Side-chain changes in a minibinder against an SRPBCC protein

The target was an SRPBCC domain-containing protein from Sphingomonadales.

Target sequence: MKAIAGTIELERHYPAPVGEVFAAWSSAEAMQAWSAMPPGWSMRCDAFALEVDHQDVWRFGPADSAPFVNGNRYVLIEPDRHISYSTTLSHEGRMQFVGAVSATFETDGAGCRLNLIEVGVHLGEDDREGHRDGWNAMLDALGHYLGARTAVAASSG

Starting binder: SYKDLWRRVFDKSLSKEERIELIREAIRSYARESGIEPNFDNLADYVEEYIAWIRWIFRFLGLSDEELEDFIEDLLRN

Backbone model:
């Protein structure tokens, strides 16, 4: 088995307050909404809780199949500031990636600066550039998700 | 349905060429099933929105960057 190290560092600015951006990482419904899966793919989590030492399991894939399994164990949570967790990705029981993710949320004017770091080892077909592509897609979709929620709140006010 | 086409992409018995064709058909089928003409502009919008996931799928399936570039060019041609 060959292990290949990979590190990703990404940054985004969102015109939404830190509390709203952090809340989007705090529920399964929100995280599923901004997963950015293409039409015809699904993603689900059996038991989500943003709690230190809780492990969630995300299952995803085309149609109603779910051969990809992403397991996350939260290690550090600072409300409205930081989330760090260990993460794994497997496909049909074969390990693809083992690593950690850190998301840092900082006030930036009336908005939020998000810094994301993923570090780990690739053990299968999965690679760093694929993870970079996936995170970029999801972080762009997070911006759209936050913008839609802001528009709805303004309309109902 | 485009969902069934996506599911079939991961059939272990398929050739690379068969998988690429199924992905192309899944995207075109999605457009038709959504009432969207599968013309250049609408397919380009789809690619722009989902290119990162499409690229990840190609890499996971062992398809090259050249095959992805050819796929996008062919998808948008018609």
């Amino acid at each position: 088995m060959k292990a290949i190290a990979g590190t990703i560092e990404l940054e985004r600015h969102y015109p939404a307050p830190v509390g709203e951006v952090f809340a989007a990482w705090s529920s399964a419904e929100a995280m599923q909404a901004w997963s950015a899966m293409p039409p015809g793919w699904s993603m689900r989590c059996d038991a989500f809780a943003l709690e230190v030492d809780h492990q969630d399991v995300w299952r995803f894939g085309p149609a109603d199949s779910a051969p990809f399994v992403n397991g996350n164990r939260y290690v550090l949570i600072e409300p409205d500031r930081h989330i760090s967790y260990s993460t794994t990705l497997s496909h049909e029981g074969r390990m693809q990636f083992v690593g950690a993710v850190s998301a840092t949320f900082e006030t930036d004017g009336a908005g939020c600066r998000l810094n994301l770091i993923e570090v780990g080892v690739h053990l299968g077909e999965d690679d760093r550039e694929g993870h970079r592509d996936g995170w970029n897609a999801m972080l762009d979709a997070l911006g759209h998700y936050l913008g839609a929620r802001t528009a709805v709140a303004a309309s109902s006010g | 349905s485009y969902k069934d086409l996506w599911r079939r992409v991961f059939d272990k018995s398929l050739s690379k060429e068969e998988r690429i064709e199924l992905i192309r058909e899944a995207i075109r089928s999605y457009a038709r099933e959504s009432g969207i003409e599968p013309n250049f502009d609408n397919l380009a919008d789809y690619v722009e929105e989902y290119i990162a996931w499409i690229r990840w799928i190609f890499r996971f399936l062992g398809l090259s960057d050249e095959e992805l570039e050819d796929f996008i060019e062919d998808l948008l041609r018609n």

All structures and binding changes described here were computed, with interfaces judged by a model rather than measured.

The first variant made two changes in the binder's third helix, W53F and F60W. W53 had hydrogen-bonded to the target backbone at S35 and A36, while F60 had rested against target F68, H91, Q96 and E125. Predicted binding was about the same, and neither change was kept. F53 lost the hydrogen bonds but still packed on target M37 and P38 and reached W41, so aromatic packing may have compensated.

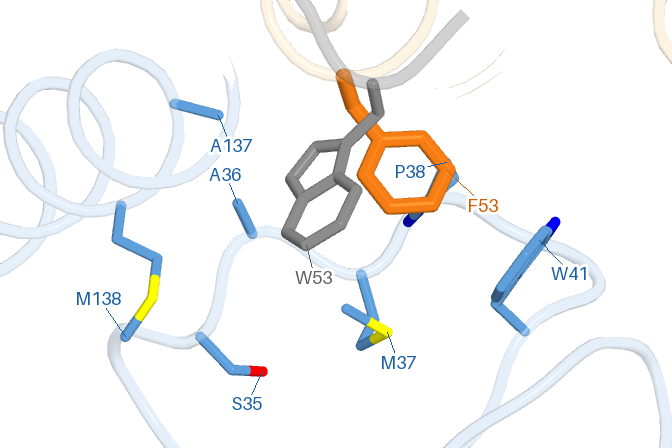
W53F beside target S35, A36, M37, P38 and W41, with the old side chain gray, the new one orange and target residues blue. These views use one predicted model apiece and draw its polar contacts as dashes; the description keeps to bonds found in a majority of the models.

Next came K3L and R7K in the first helix, with W56F in the third. K3 had grazed target G40 and A63, R7 had touched A63, and W56 had contacted W41, F68 and G130. This variant was a poorer predicted binder. L3 met G40, but K7 made only glancing contacts and F56 kept just target F68, perhaps because its smaller ring could not span the site.

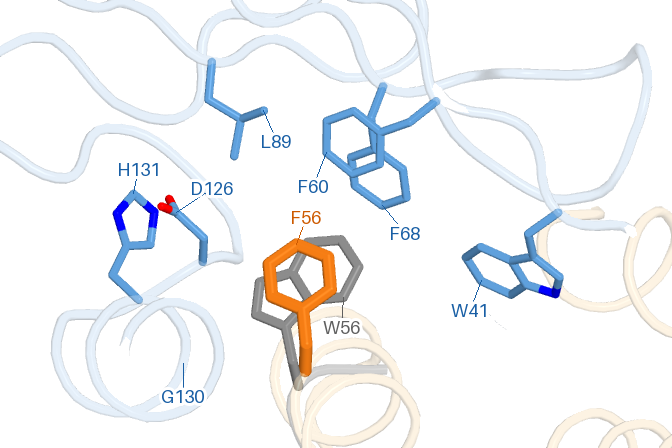
W56F near target W41, F68 and G130.

W56F was then paired with I57A, at a neighboring position that also touched target W41. The calculation strongly disfavored the pair. F56 lay against target F60, F68 and L89, while A57 still reached W41. Shrinking both side chains probably left that tryptophan poorly covered.

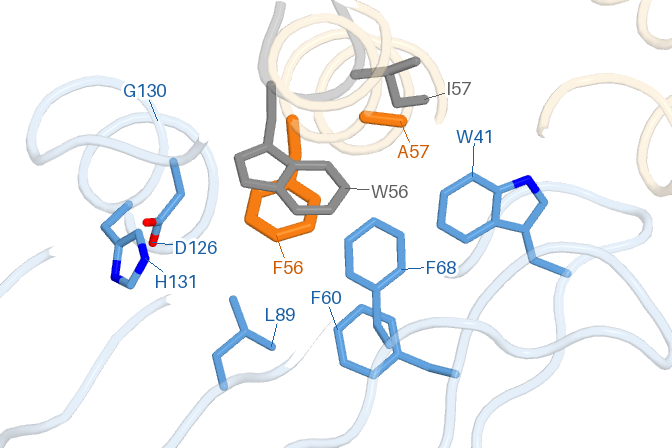
W56F and I57A among target W41, F60, F68 and L89.

Another variant combined K12M, Y46V and R59Q. Loop residue K12 and third-helix R59 had formed salt bridges with target E92 and D127, respectively, and Y46, also in the third helix, had packed on P39. The changes were predicted to weaken binding. Both bridges and the tyrosine contact disappeared, and any of these losses could have contributed.

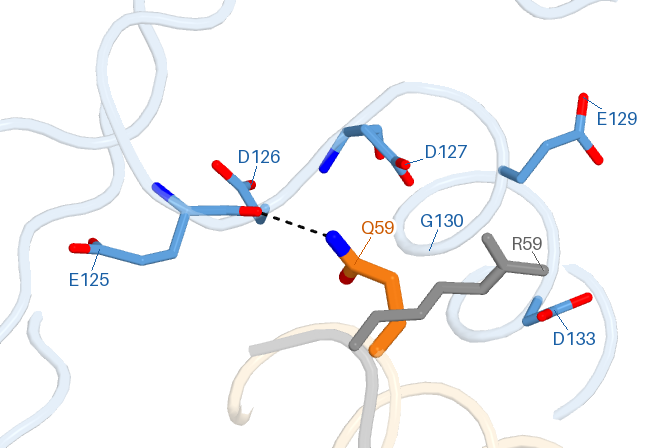
R59Q near target E125, D127 and G130.

K3R, Y30K and R59D were tried together. K3 had been peripheral, second-helix Y30 had leaned on target P39, and R59 had paired with D127. Predicted binding fell sharply, and the model could not place the binder reliably. Aspartate facing an acidic patch and lysine replacing a ring on proline were both plausible causes.

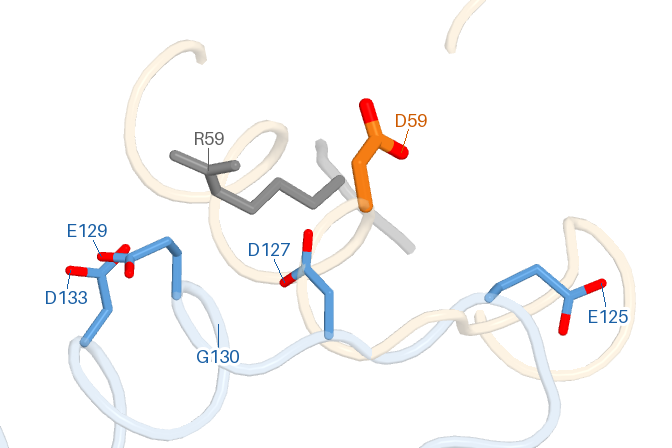
R59D near target E125, D127 and D133, with the variant laid onto the earlier design's pose.

K3E, Y50R and I57E followed. Besides the peripheral K3, these replaced third-helix residues covering target M37, P38 and P39 (Y50) and W41 (I57). The result was a much poorer predicted binder, with no trustworthy placement. Burying charges against this nonpolar surface was probably costly.

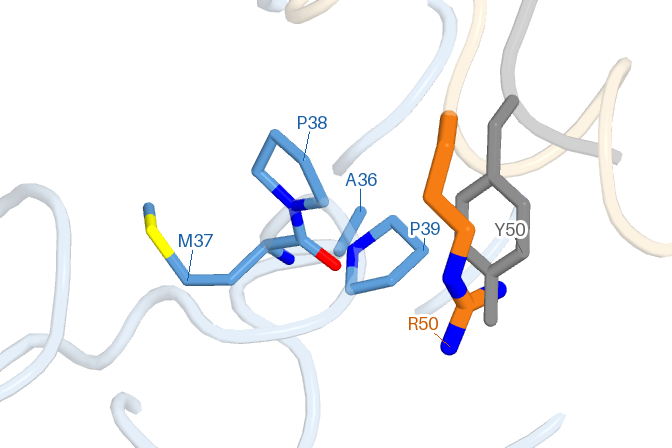
Y50R beside target M37, P38 and P39.

The next changes were S29A, A52N and I57M. S29, in the second helix, had no stable target contact, A52, in the third, had brushed target D133 and A137, and I57 had touched W41. The calculation saw little difference, so the baseline stayed. N52 met A137 and hydrogen-bonded to D140 without evident benefit, while methionine seemed an adequate nonpolar partner for W41.

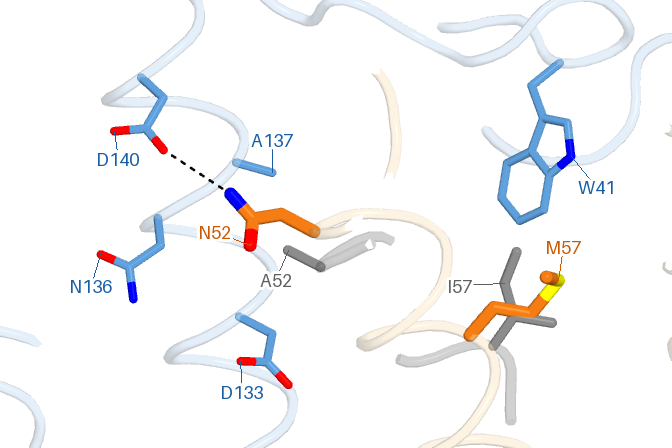
A52N and I57M with target W41, A137 and D140.

A52T and W56S altered the same lightly contacting alanine and the tryptophan lying on target W41, F68 and G130. They were predicted to weaken binding greatly, and no dependable complex emerged. Losing the large ring was the likelier cause, although threonine's modest helix propensity could also have mattered.

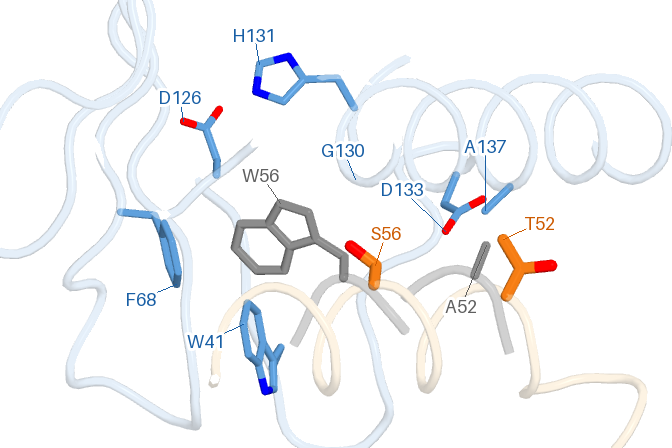
W56S and A52T near target W41, F68, G130 and A137.

In the first helix, Y2W and K3Y enlarged a residue on target P39 and G40 and its neighbor skimming G40 and A63. The pair was disfavored by the calculation. W2 retained the tyrosine's partners and Y3 packed on G40, so the contacts offered no clear explanation.

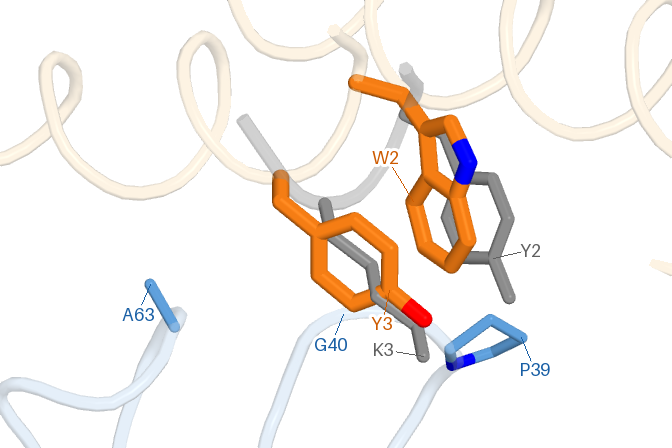
Y2W and K3Y beside target P39, G40 and A63.

A31Y and A52H replaced a second-helix alanine with no steady target partner and the alanine close to target D133 and A137. This variant was a better predicted binder and became the baseline. Y31 stayed off the target, while H52 packed on N136 and A137 and binder W53 also reached A137. Fuller coverage of that target helix may have helped, though the changes were not tested separately.

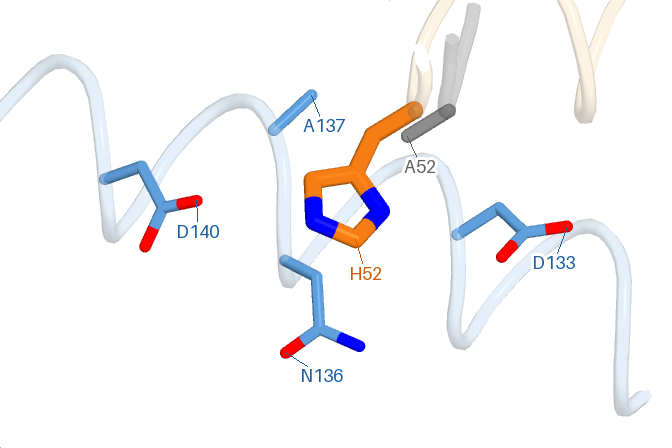
A52H beside target D133, N136 and A137.

On that baseline, E49I and I54L changed two third-helix residues. E49 had at most grazed target H144, and I54 had no lasting contact. Predicted binding hardly moved, and both changes were dropped. Neither replacement engaged the target, which probably explained the indifference.

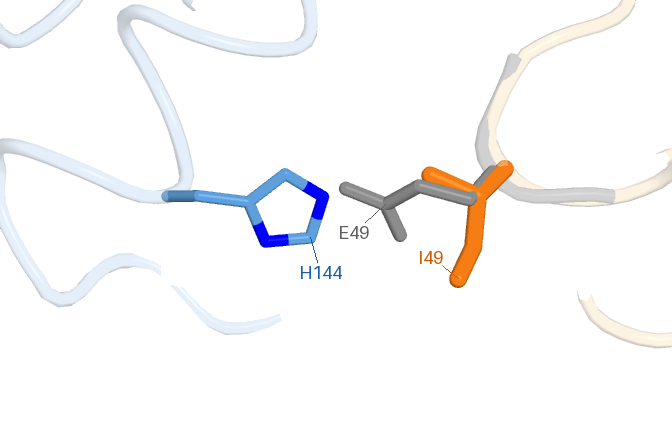
E49I near target H144.

K3A, V9A and L68F came next. K3 by then packed on target A63, whereas V9 in the first helix and L68 in the fourth had no steady contacts. The changes were predicted to strengthen binding, and all were carried into a new baseline. A3 sat against G40 and A63, and binder R7 packed on P62 and A63 while losing a salt bridge to D64. Alanine may have allowed a snugger fit, but A9 and binder F68, still away from the target, could have acted through the fold.

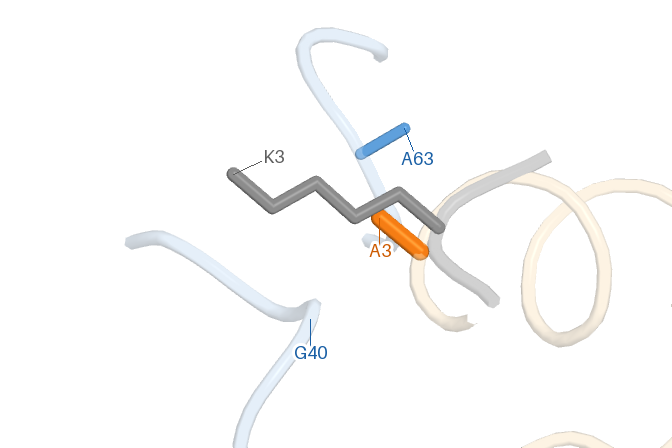
K3A beside target G40 and A63.

Y46N and I54L then changed a tyrosine on target P39 and an isoleucine outside the interface. The calculation disfavored this combination. N46 made no steady contact, L54 only brushed P38, and binder Y2 and A3 lost contacts with P39, G40 and A63. Since I54L had appeared in a neutral variant, the missing ring was the stronger suspect.

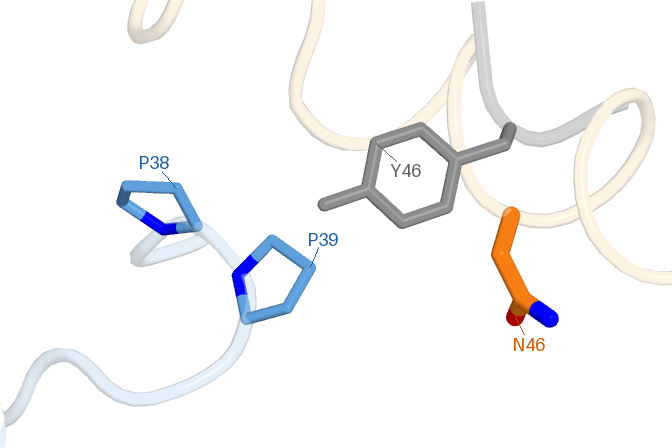
Y46N near target P38 and P39.

E49I was also combined with E69D in the fourth helix. Neither glutamate had a stable target partner. Predicted binding was essentially unchanged, and the baseline stood. The replacements likewise made no steady contact, suggesting little dependence on these side chains.

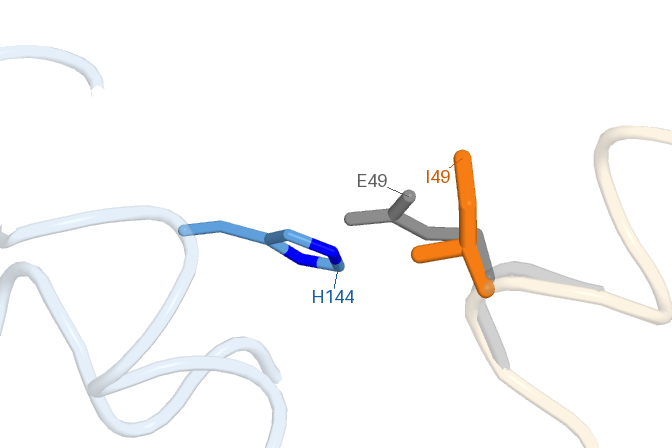
E49I and target H144.

W53S, I57K and R59K all fell in the third helix. W53 had bonded to the target backbone and covered A36 through P38, A137 and M138. I57 had touched W41, and R59 by then bridged to D133. The variant was a poorer predicted binder. S53 made only faint contacts, K57 lay on P38 and W41, K59 paired with D127, and binder W56 lost W41. Diminished nonpolar packing seemed the likeliest reason.

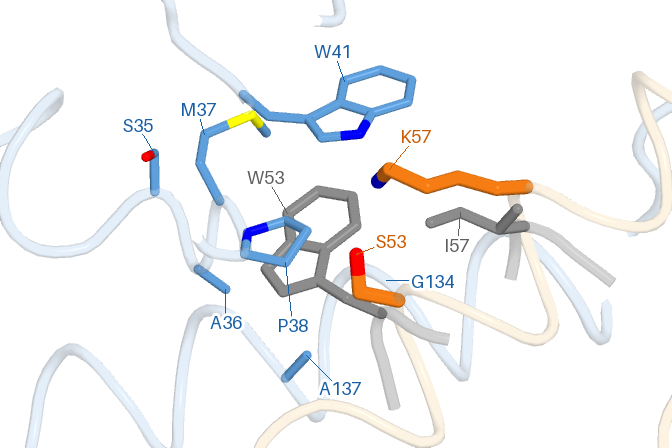
W53S and I57K near target A36, M37, P38 and W41.

Y46N and E49I were then paired, replacing the ring on target P39 and the noncontacting glutamate. These changes were predicted to weaken binding. I49 reached target H144, but N46 was disengaged and binder Y2 and A3 lost the same contacts as with Y46N before. With E49I present in two neutral variants, this again pointed to Y46.

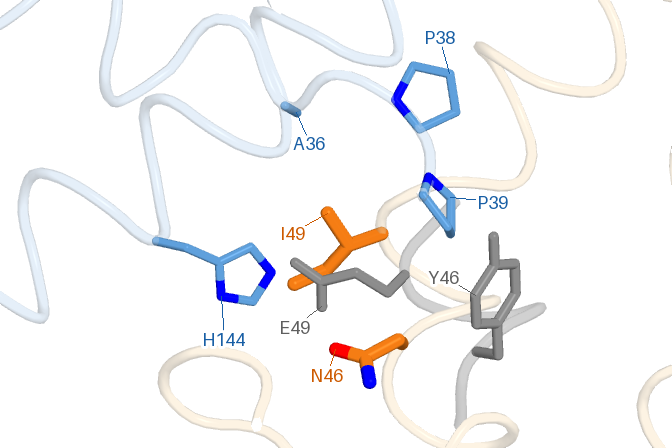
E49I and Y46N with target P39 and H144.

A3Q, Y30L and Y46K replaced the alanine on target G40 and A63 and two tyrosines on P39. The calculation ranked this variant far below the baseline. Q3 kept only A63, L30 still touched P39, and K46 had no steady partner. Binder Y2 also lost P39, suggesting that the aromatic cluster around the proline had come apart.

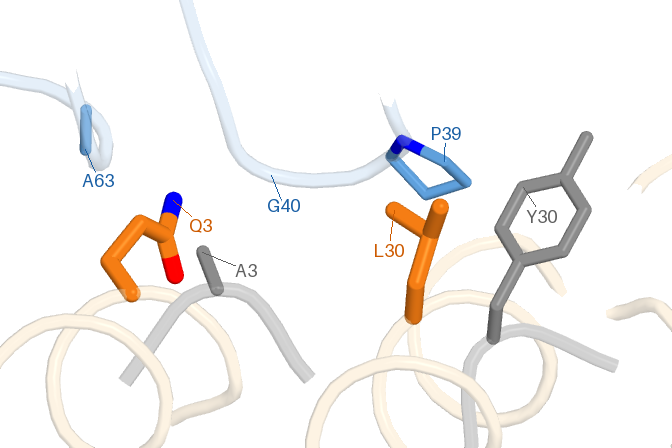
A3Q and Y30L near target P39, G40 and A63.

The best design carried K3A, V9A, A31Y, A52H and L68F. It was a far better predicted binder than the start, with a confidently modelled interface.

Final binder: SYADLWRRAFDKSLSKEERIELIREAIRSYYRESGIEPNFDNLADYVEEYIHWIRWIFRFLGLSDEEFEDFIEDLLRN

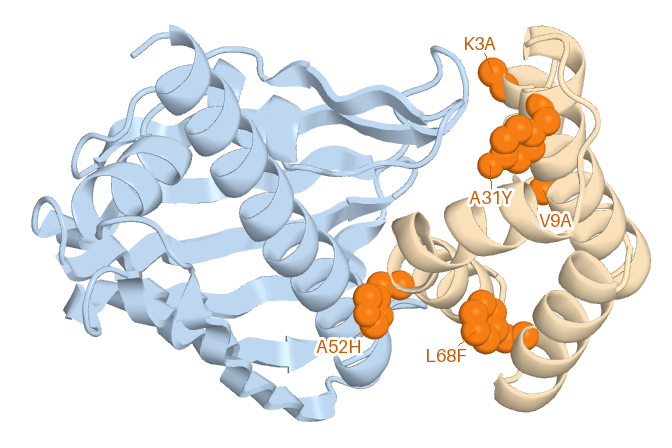
The final complex, with the target pale blue, the binder pale orange and side chains that differ from the start as orange spheres.

Against this target, the predictions favor aromatic coverage of the M37 to W41 stretch. Binder Y2, Y30, Y46 and Y50 surrounded P39, with the clearest evidence supporting Y46, while W6 and F10 packed on W41. They also favor tryptophan at binder position 56, a large ring at 53 and 60, and a sizable nonpolar residue such as isoleucine or methionine at 57. At the edges, the preferred design had a small residue at 3, histidine at 52, and positive K12 and R59 facing target acids, although these preferences came from combined changes. The calculations argue against shrinking the central aromatics, putting charges against the target's P39 and W41, or placing an acid at binder position 59.